Minibinder design against a Mucilaginibacter response regulator receiver domain-containing protein

Target sequence: MHETIVIQETDADVMRALTVALELENFIICPIENCKSDYIDLIDQARPHLVMLDYRLSGDNCIDMCRAIKSRFPYLPVIAMSCNSNIHEHFDKAGFDAYIRKPFDLDLLYLIVHKYINKSEKE

Starting binder sequence: RRRRRLLRRLIAILLFLIFALRPARKNNDGDDDDDKRVASLFQQFSAVKRLIERFVEEEEEEERRQ

Modelled complex:
Amino acid sequence: MHETIVIQETDADVMRALTVALELENFIICPIENCKSDYIDLIDQARPHLVMLDYRLSGDNCIDMCRAIKSRFPYLPVIAMSCNSNIHEHFDKAGFDAYIRKPFDLDLLYLIVHKYINKSEKE
Amino acid sequence: RRRRRLLRRLIAILLFLIFALRPARKNNDGDDDDDKRVASLFQQFSAVKRLIERFVEEEEEEERRQ
Repeated sequence: MHETIVIQETDADVMRALTVALELENFIICPIENCKSDYIDLIDQARPHLVMLDYRLSGDNCIDMCRAIKSRFPYLPVIAMSCNSNIHEHFDKAGFDAYIRKPFDLDLLYLIVHKYINKSEKE
Repeated sequence: RRRRRLLRRLIAILLFLIFALRPARKNNDGDDDDDKRVASLFQQFSAVKRLIERFVEEEEEEERRQ
């Protein structure tokens, strides 16, 4: 019984650190390459319990990923990960359920992930 | 166990190094003292990455034996 987390992160070193850290908590990690991939099909096949997105205010249109995911999977929690100091002002309007600032504390990462995975299990 | 706690510490160090190196490397103007310190940090970064992968491989081997 291992919950699955889909993660989109462009920095390979950050992605690996997240993967190892979350696998220590017995999660299964399914990476997304970028916002141009067919991530809706990947999510539909993987049936994850949480999605984590690298949120940027500019660039690759990854901002629209959260809205597309919520439109298709309205009960699936989606968490923003961002270096942007203003993420606290933008995450809610973009449709994210929560945010994690980079650099992040592993204890905070675990706390947020467990909180939102438990909410998704009730439905 | 104690191996999992050590691995968590290594991951925290890796994350710190990722973010500490990022701005310094982007606009390095070739100051010799900065170059030596950046090279030393890169060596530490590479060593931490190799150590993490080694622990992960050992953990996976132990799980397969059970």

Nothing was tested at the bench, and all structures and effects on binding were computed.

Carrying phenylalanine in place of both Leu7 and Arg8, serine in place of Lys49 and glutamine in place of Glu53, the binder was predicted to form a less stable complex than the starting design, the initial template. Leu7 had rested against target Val20 and Leu24, while Arg8, Lys49 and Glu53 had formed salt bridges with target Glu25, Asp13 and Arg16, respectively. The variant could not be placed reliably. Losing the charge pairs was a plausible cause, though no substitution was isolated.

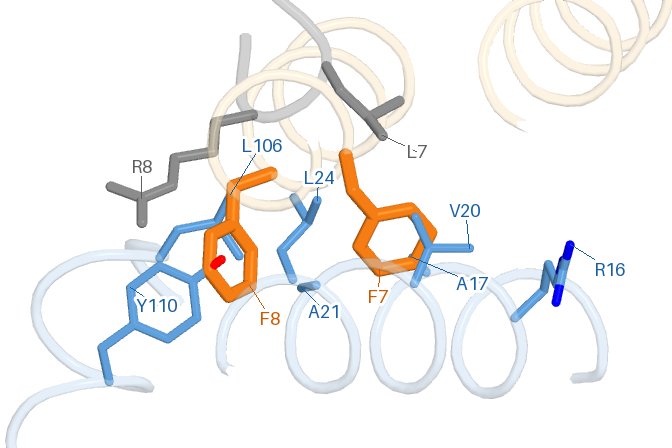
Phenylalanine in place of binder Leu7 and Arg8, overlaid on the template's pose near target Val20, Leu24 and Tyr110, with old side chains gray, new ones orange and target residues blue. Throughout, dashed lines are the polar contacts of just the one model drawn; some don't hold up in repeat predictions, and the text doesn't count them.

Proline in place of Arg4, valine in place of Ile18 and isoleucine in place of Val56 added up to a predicted setback. In the template, Arg4 lay against target Leu24, Ile18 against target Asp13 and Val14, and Val56 against target Val20. No dependable binding mode emerged. Proline lacks a backbone amide hydrogen and may have disturbed the first helix, but the other substitutions could also have contributed.

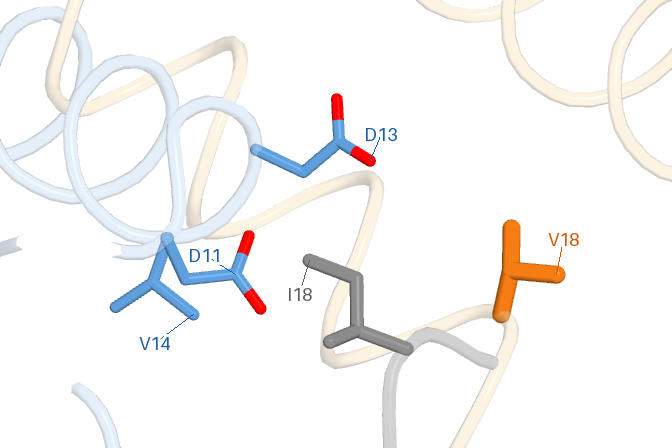
Valine in place of binder Ile18, overlaid on the template's pose near target Asp11, Asp13 and Val14.

The binder with only valine in place of Ile18 was a weaker predicted hit than the template. Valine is a methylene group shorter than the isoleucine that had touched target Asp13 and Val14. In this background, that small trim was enough to leave the binder's position uncertain.

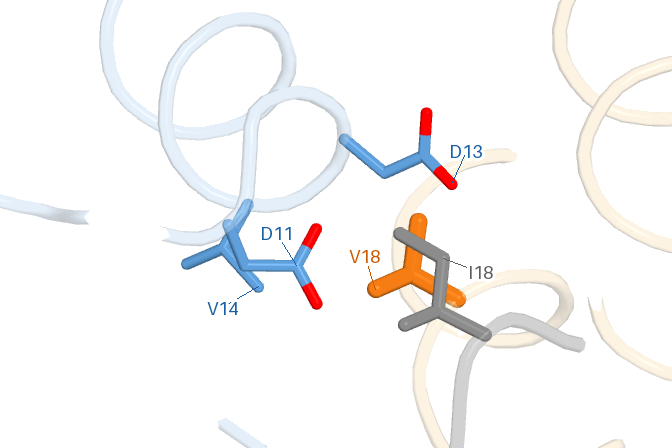
Valine in place of binder Ile18, with target Asp11, Asp13 and Val14.

With histidine in place of Leu7, valine in place of Arg8, glutamine in place of Ala12 and leucine in place of Phe45, the modelled complex appeared less stable than the template's. Its geometry was unresolved. The design put more polar groups where Leu7 had met target Val20 and Leu24 and where Ala12 had grazed target Leu106. It also removed the charge paired with target Glu25 and the ring beside target Asp13. Any of these might have mattered.

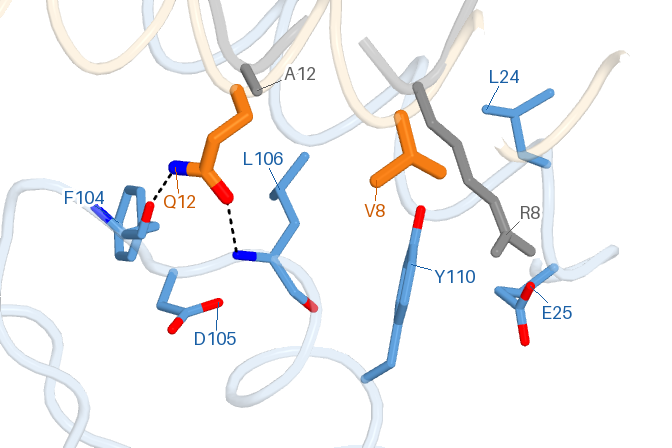
Valine in place of binder Arg8 and glutamine in place of Ala12, near target Glu25, Leu106 and Tyr110.

Valine in place of Ile11 with threonine in place of Ile18 was computed to be a step back. Ile11 had sat among target Val20, Ala21 and Leu106, and Ile18 against target Asp13 and Val14. The variant found no well-defined position. Shortening Ile18 had already hurt this template, so the threonine was a reasonable suspect.

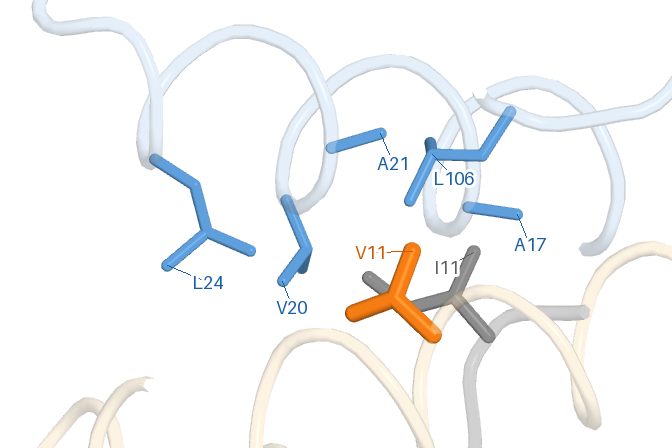
Valine in place of binder Ile11, among target Ala17, Val20, Ala21, Leu24 and Leu106.

The binder with lysine in place of Arg4, valine in place of Ile11, histidine in place of Phe19 and alanine in place of Asp33 was a stronger predicted hit and became the template. Lys4 kept the contact with target Leu24. Val11 still met target Val20 and Leu106 but exchanged Ala21 for Ala17, suggesting a different seating on this hydrophobic patch. His19 retained target Pro103 while giving up Lys102, and position 33 made no lasting contact in either form. The gain belonged to the set as a whole.

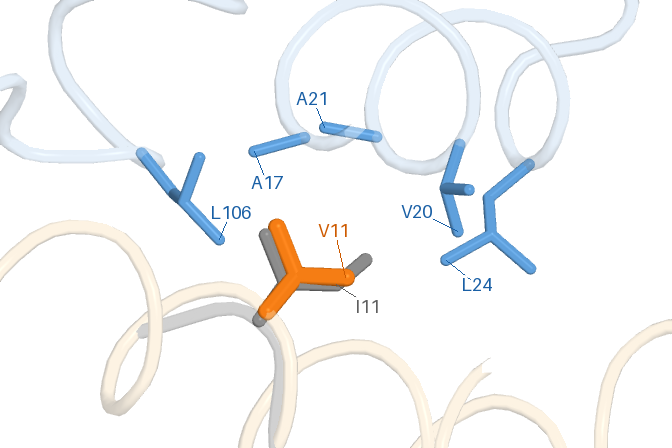
Valine in place of binder Ile11, shown with target Ala17, Val20, Ala21 and Leu106.

Carrying arginine in place of Lys4, phenylalanine in place of Leu14 and leucine in place of Arg22, the binder gave a less stable predicted complex than the template. Lys4 had leaned on target Leu24, Leu14 had only brushed target Asp13 and Ala17, and loop residue Arg22 had been close to the like charge of target Lys102. Removing that repulsion might have been expected to help, but the variant had no trustworthy placement, and the contacts did not reveal why.

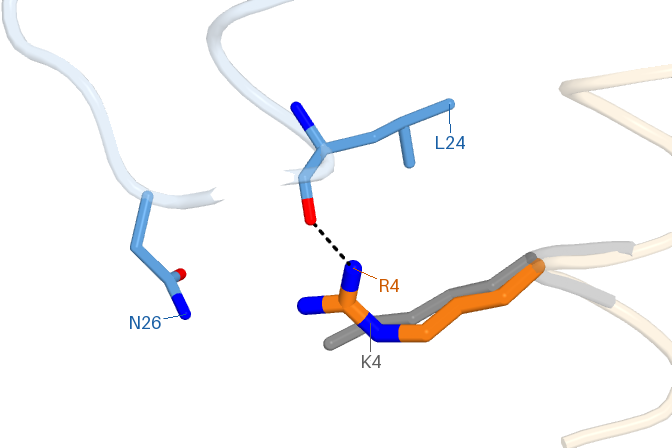
Arginine in place of binder Lys4, beside target Leu24 and Asn26.

Valine in place of Ala12 with lysine in place of Phe45 was a predicted improvement, and both were carried forward. Val12 stayed against target Leu106 with a larger hydrophobic side chain. Phe45 had merely rested on target Asp13, whereas Lys45 formed a salt bridge with it, a more natural pairing for a carboxylate. Binder Lys49 also gained packing on Asp13, while binder Leu15 lost touch with target Leu106. The new charge pair was an appealing explanation, but was not tested alone.

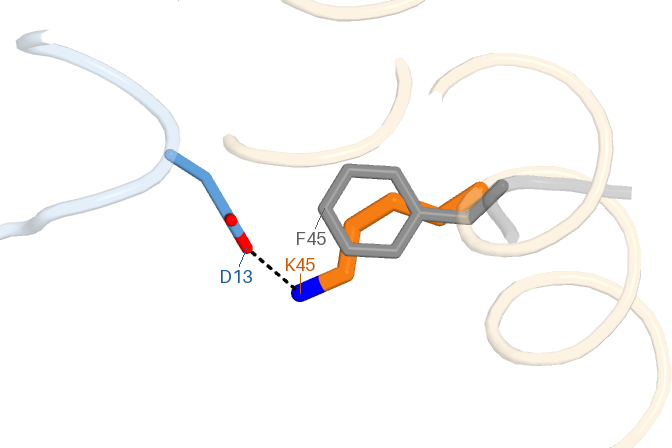
Lysine in place of binder Phe45, with target Asp13.

The binder with tryptophan in place of Arg8 was a far weaker predicted hit than the template. Arg8 had formed a salt bridge with target Glu25, which the bulky, neutral indole could not replace, and the variant had no convincing binding mode. This single substitution suggested that the site needed arginine's charge, its flexible shape, or both.

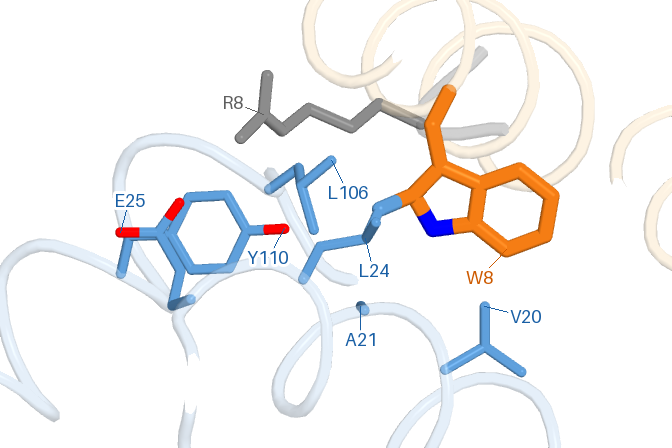
Tryptophan in place of binder Arg8, near target Leu24, Glu25, Leu106 and Tyr110.

Carrying valine in place of Ile18, the binder was predicted to form a more stable complex, and this design became the template. Val18 kept the contact with target Val14 and let go of Asp13. Meanwhile, binder Leu15 reached target Val14, and binder Arg8 gained packing on target Leu106 and a hydrogen bond to Tyr110. The same substitution had hurt the starting design, so its value depended on the background. Perhaps the intervening changes let the helix settle around a shorter side chain.

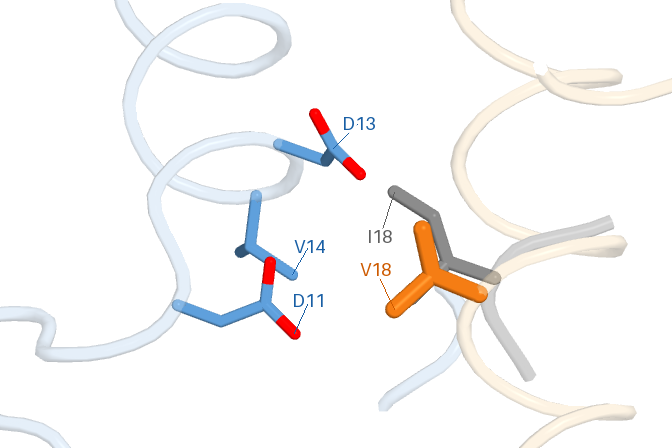
Valine in place of binder Ile18, beside target Asp11, Asp13 and Val14.

Glutamine in place of Val56 was a large predicted setback. Val56, on the second helix, had lain against target Val20, and without it the binder could not be positioned with confidence. A longer, polar side chain was probably a poor partner for that small hydrophobic surface.

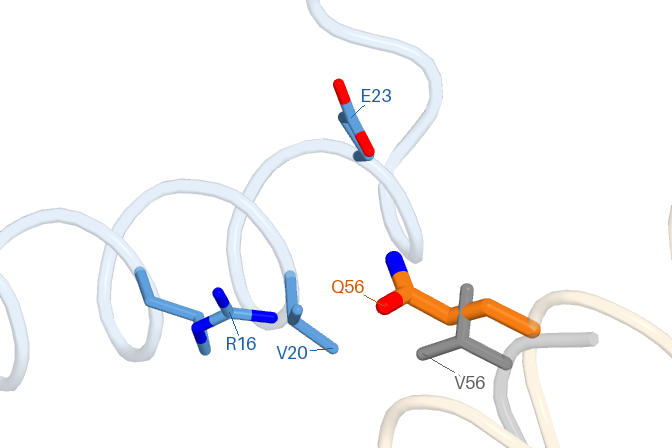
Glutamine in place of binder Val56, near target Arg16, Val20 and Glu23.

The binder with serine in place of Arg1, leucine in place of Phe16 and glycine in place of Asn28 was a stronger predicted hit and took over as the template. Phe16 had only skimmed target Pro103, whereas Leu16 packed against it, so the smaller side chain may have fitted the proline ring better. Loop positions 1 and 28 stayed clear of the target, though indirect effects from them could not be excluded.

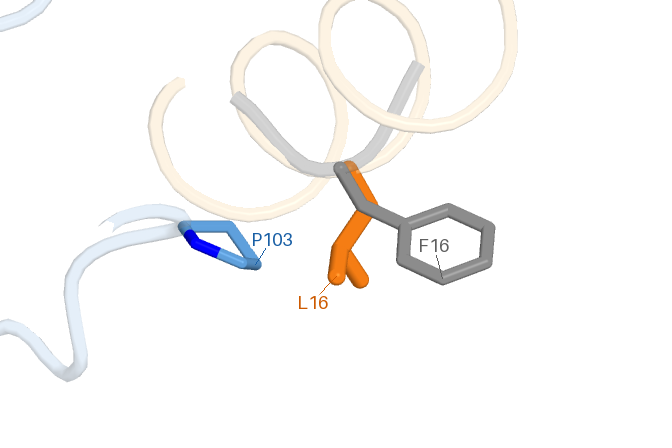
Leucine in place of binder Phe16, with target Pro103.

With arginine in place of Leu6, glutamine in place of Pro23 and isoleucine in place of Ala24, the computed complex appeared less stable than the template's. None of these binder positions held a persistent target contact before or after, yet binder Arg8 lost its packing on target Leu24. The effect was presumably indirect, perhaps through the shape of the first helix or the loop after it.

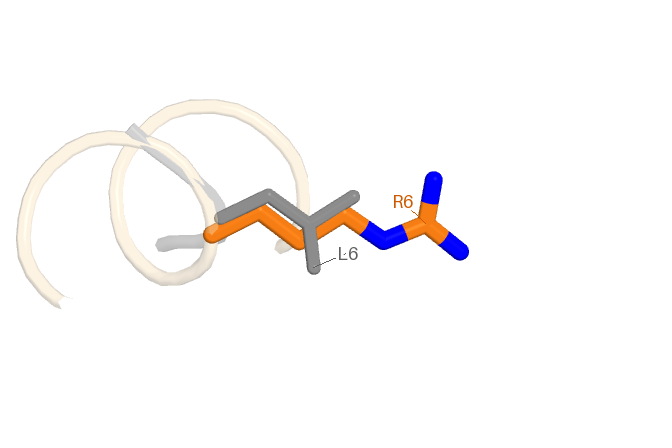
Arginine in place of binder Leu6, with no target residue near enough to draw.

Serine in place of Lys49 with lysine in place of Glu53 amounted to a major predicted setback. Ser49 made a hydrogen bond to target Asp13 where lysine had supplied packing and a salt bridge. Lys53 lay against target Arg16, replacing an attractive charge pair with like charges. The binder also lost the bridge from Arg8 to target Glu25 and the contact from Val56 to target Val20. New packing by binder Leu7 on Val20 and binder Leu14 on Asp13 evidently did not compensate.

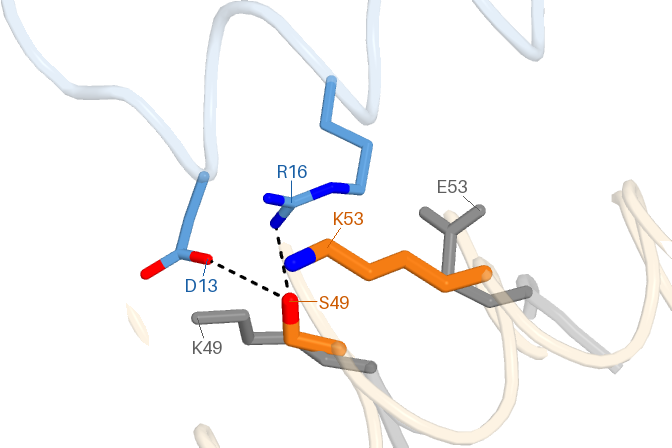
Serine in place of binder Lys49 and lysine in place of Glu53, with target Asp13 and Arg16.

The binder with leucine in place of Arg8 and tyrosine in place of both Leu14 and Leu15 was a much weaker predicted hit than the template. Arg8 had combined its bridge to target Glu25 with packing on Leu24 and Leu106. Leu15 had nestled against target Val14, Ala17 and Phe104, while Leu14 was at the margin. No reliable arrangement was found, possibly because of the missing charge, crowding by the tyrosines, or both.

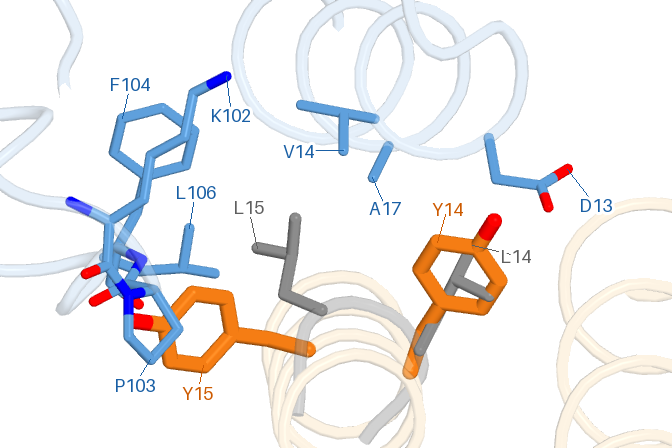
Tyrosine in place of binder Leu14 and Leu15, overlaid on the template's pose near target Asp13, Val14, Ala17 and Phe104.

Carrying phenylalanine in place of Lys4, isoleucine in place of Arg22, asparagine in place of Ile52 and aspartate in place of Glu53, the binder formed a far less stable predicted complex than the template. Lys4 had touched target Leu24, Arg22 had by now come to rest on target Cys83, and Ile52 had lightly met target Val20. Aspartate kept the charge of Glu53 but may have been too short to reach target Arg16. With the binder's position uncertain, the loss could not be apportioned.

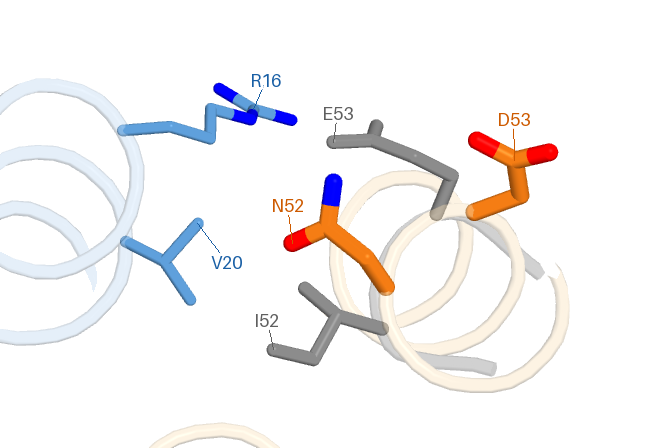
Aspartate in place of binder Glu53 and asparagine in place of Ile52, overlaid on the template's pose near target Arg16 and Val20.

Isoleucine in place of both Leu21 and Ala24 was predicted to be roughly neutral, and the template was kept. Neither binder position engaged the target consistently, before or after. The tolerance of Ile24 here hinted that the earlier loss involving it owed more to Arg6 or Gln23.

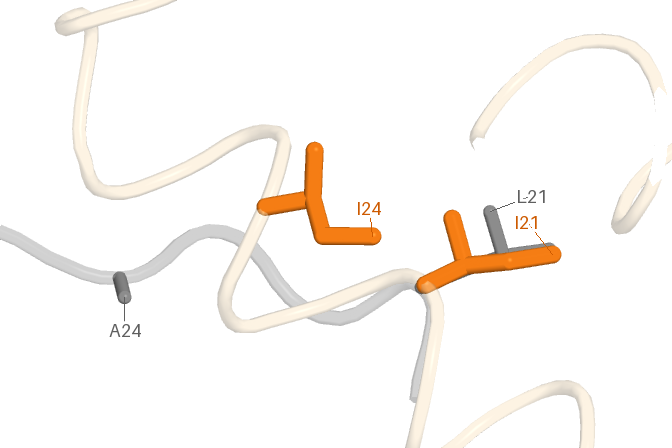
Isoleucine in place of binder Leu21 and Ala24, with no target residue within drawing range.

The binder with arginine in place of both Asn27 and Glu60 was a comparable predicted hit to the template and was not adopted. Neither the loop position nor the one on the second helix made sustained contact with the target, which probably explained why even a charge reversal mattered little.

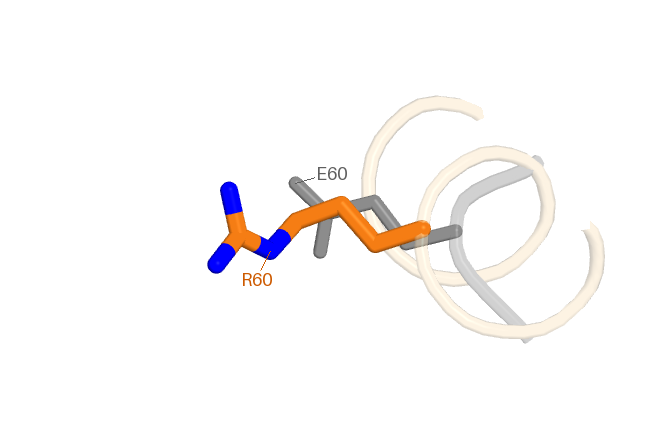
Arginine in place of binder Glu60, with no target residue close enough to show.

The best design overall was the template that introduced Ser1, Leu16 and Gly28. It also carried Lys4, Val11, Val12, Val18, His19, Ala33 and Lys45. It was predicted to bind far better than the starting design, with a confidently modelled interface.

Final binder sequence: SRRKRLLRRLVVILLLLVHALRPARKNGDGDDADDKRVASLFQQKSAVKRLIERFVEEEEEEERRQ

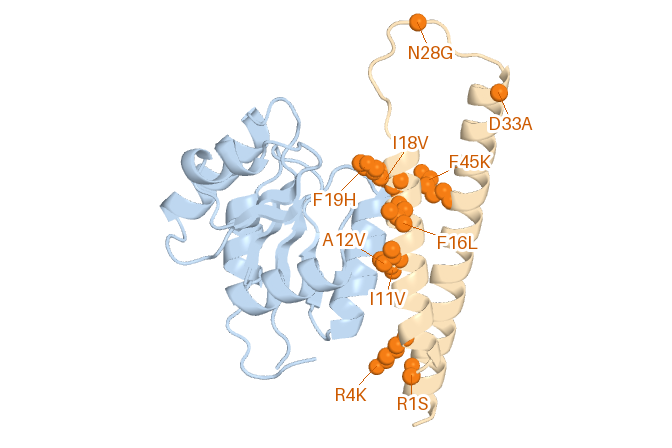
The final complex, with the target pale blue, the binder pale orange and side chains that differ from the start as orange spheres.

The predictions favored modestly sized hydrophobic side chains along the binder's first helix: Leu7 against target Leu24, Val11 against Ala17, Val20 and Leu106, Val12 against Leu106, Leu15 against Val14, Ala17 and Phe104, and Leu16 against Pro103. Binder Val56 covered target Val20 from the second helix, while binder Lys4, His19 and Arg22 added packing on target Leu24, Pro103 and Cys83, respectively. Valine at binder position 18 was favored only in the later background.

Around this hydrophobic center, the predictions favored complementary charges: binder Arg8 for target Glu25, binder Lys45 and Lys49 for target Asp13, and binder Glu53 for target Arg16. The clearest things to avoid, each isolated by a single substitution, were tryptophan at binder position 8 and glutamine at 56. Designs that replaced Arg8 with other neutral residues, altered Lys49 or Glu53, or put aromatic rings at 7, 14 or 15 also fared worse in the models, although always alongside other substitutions.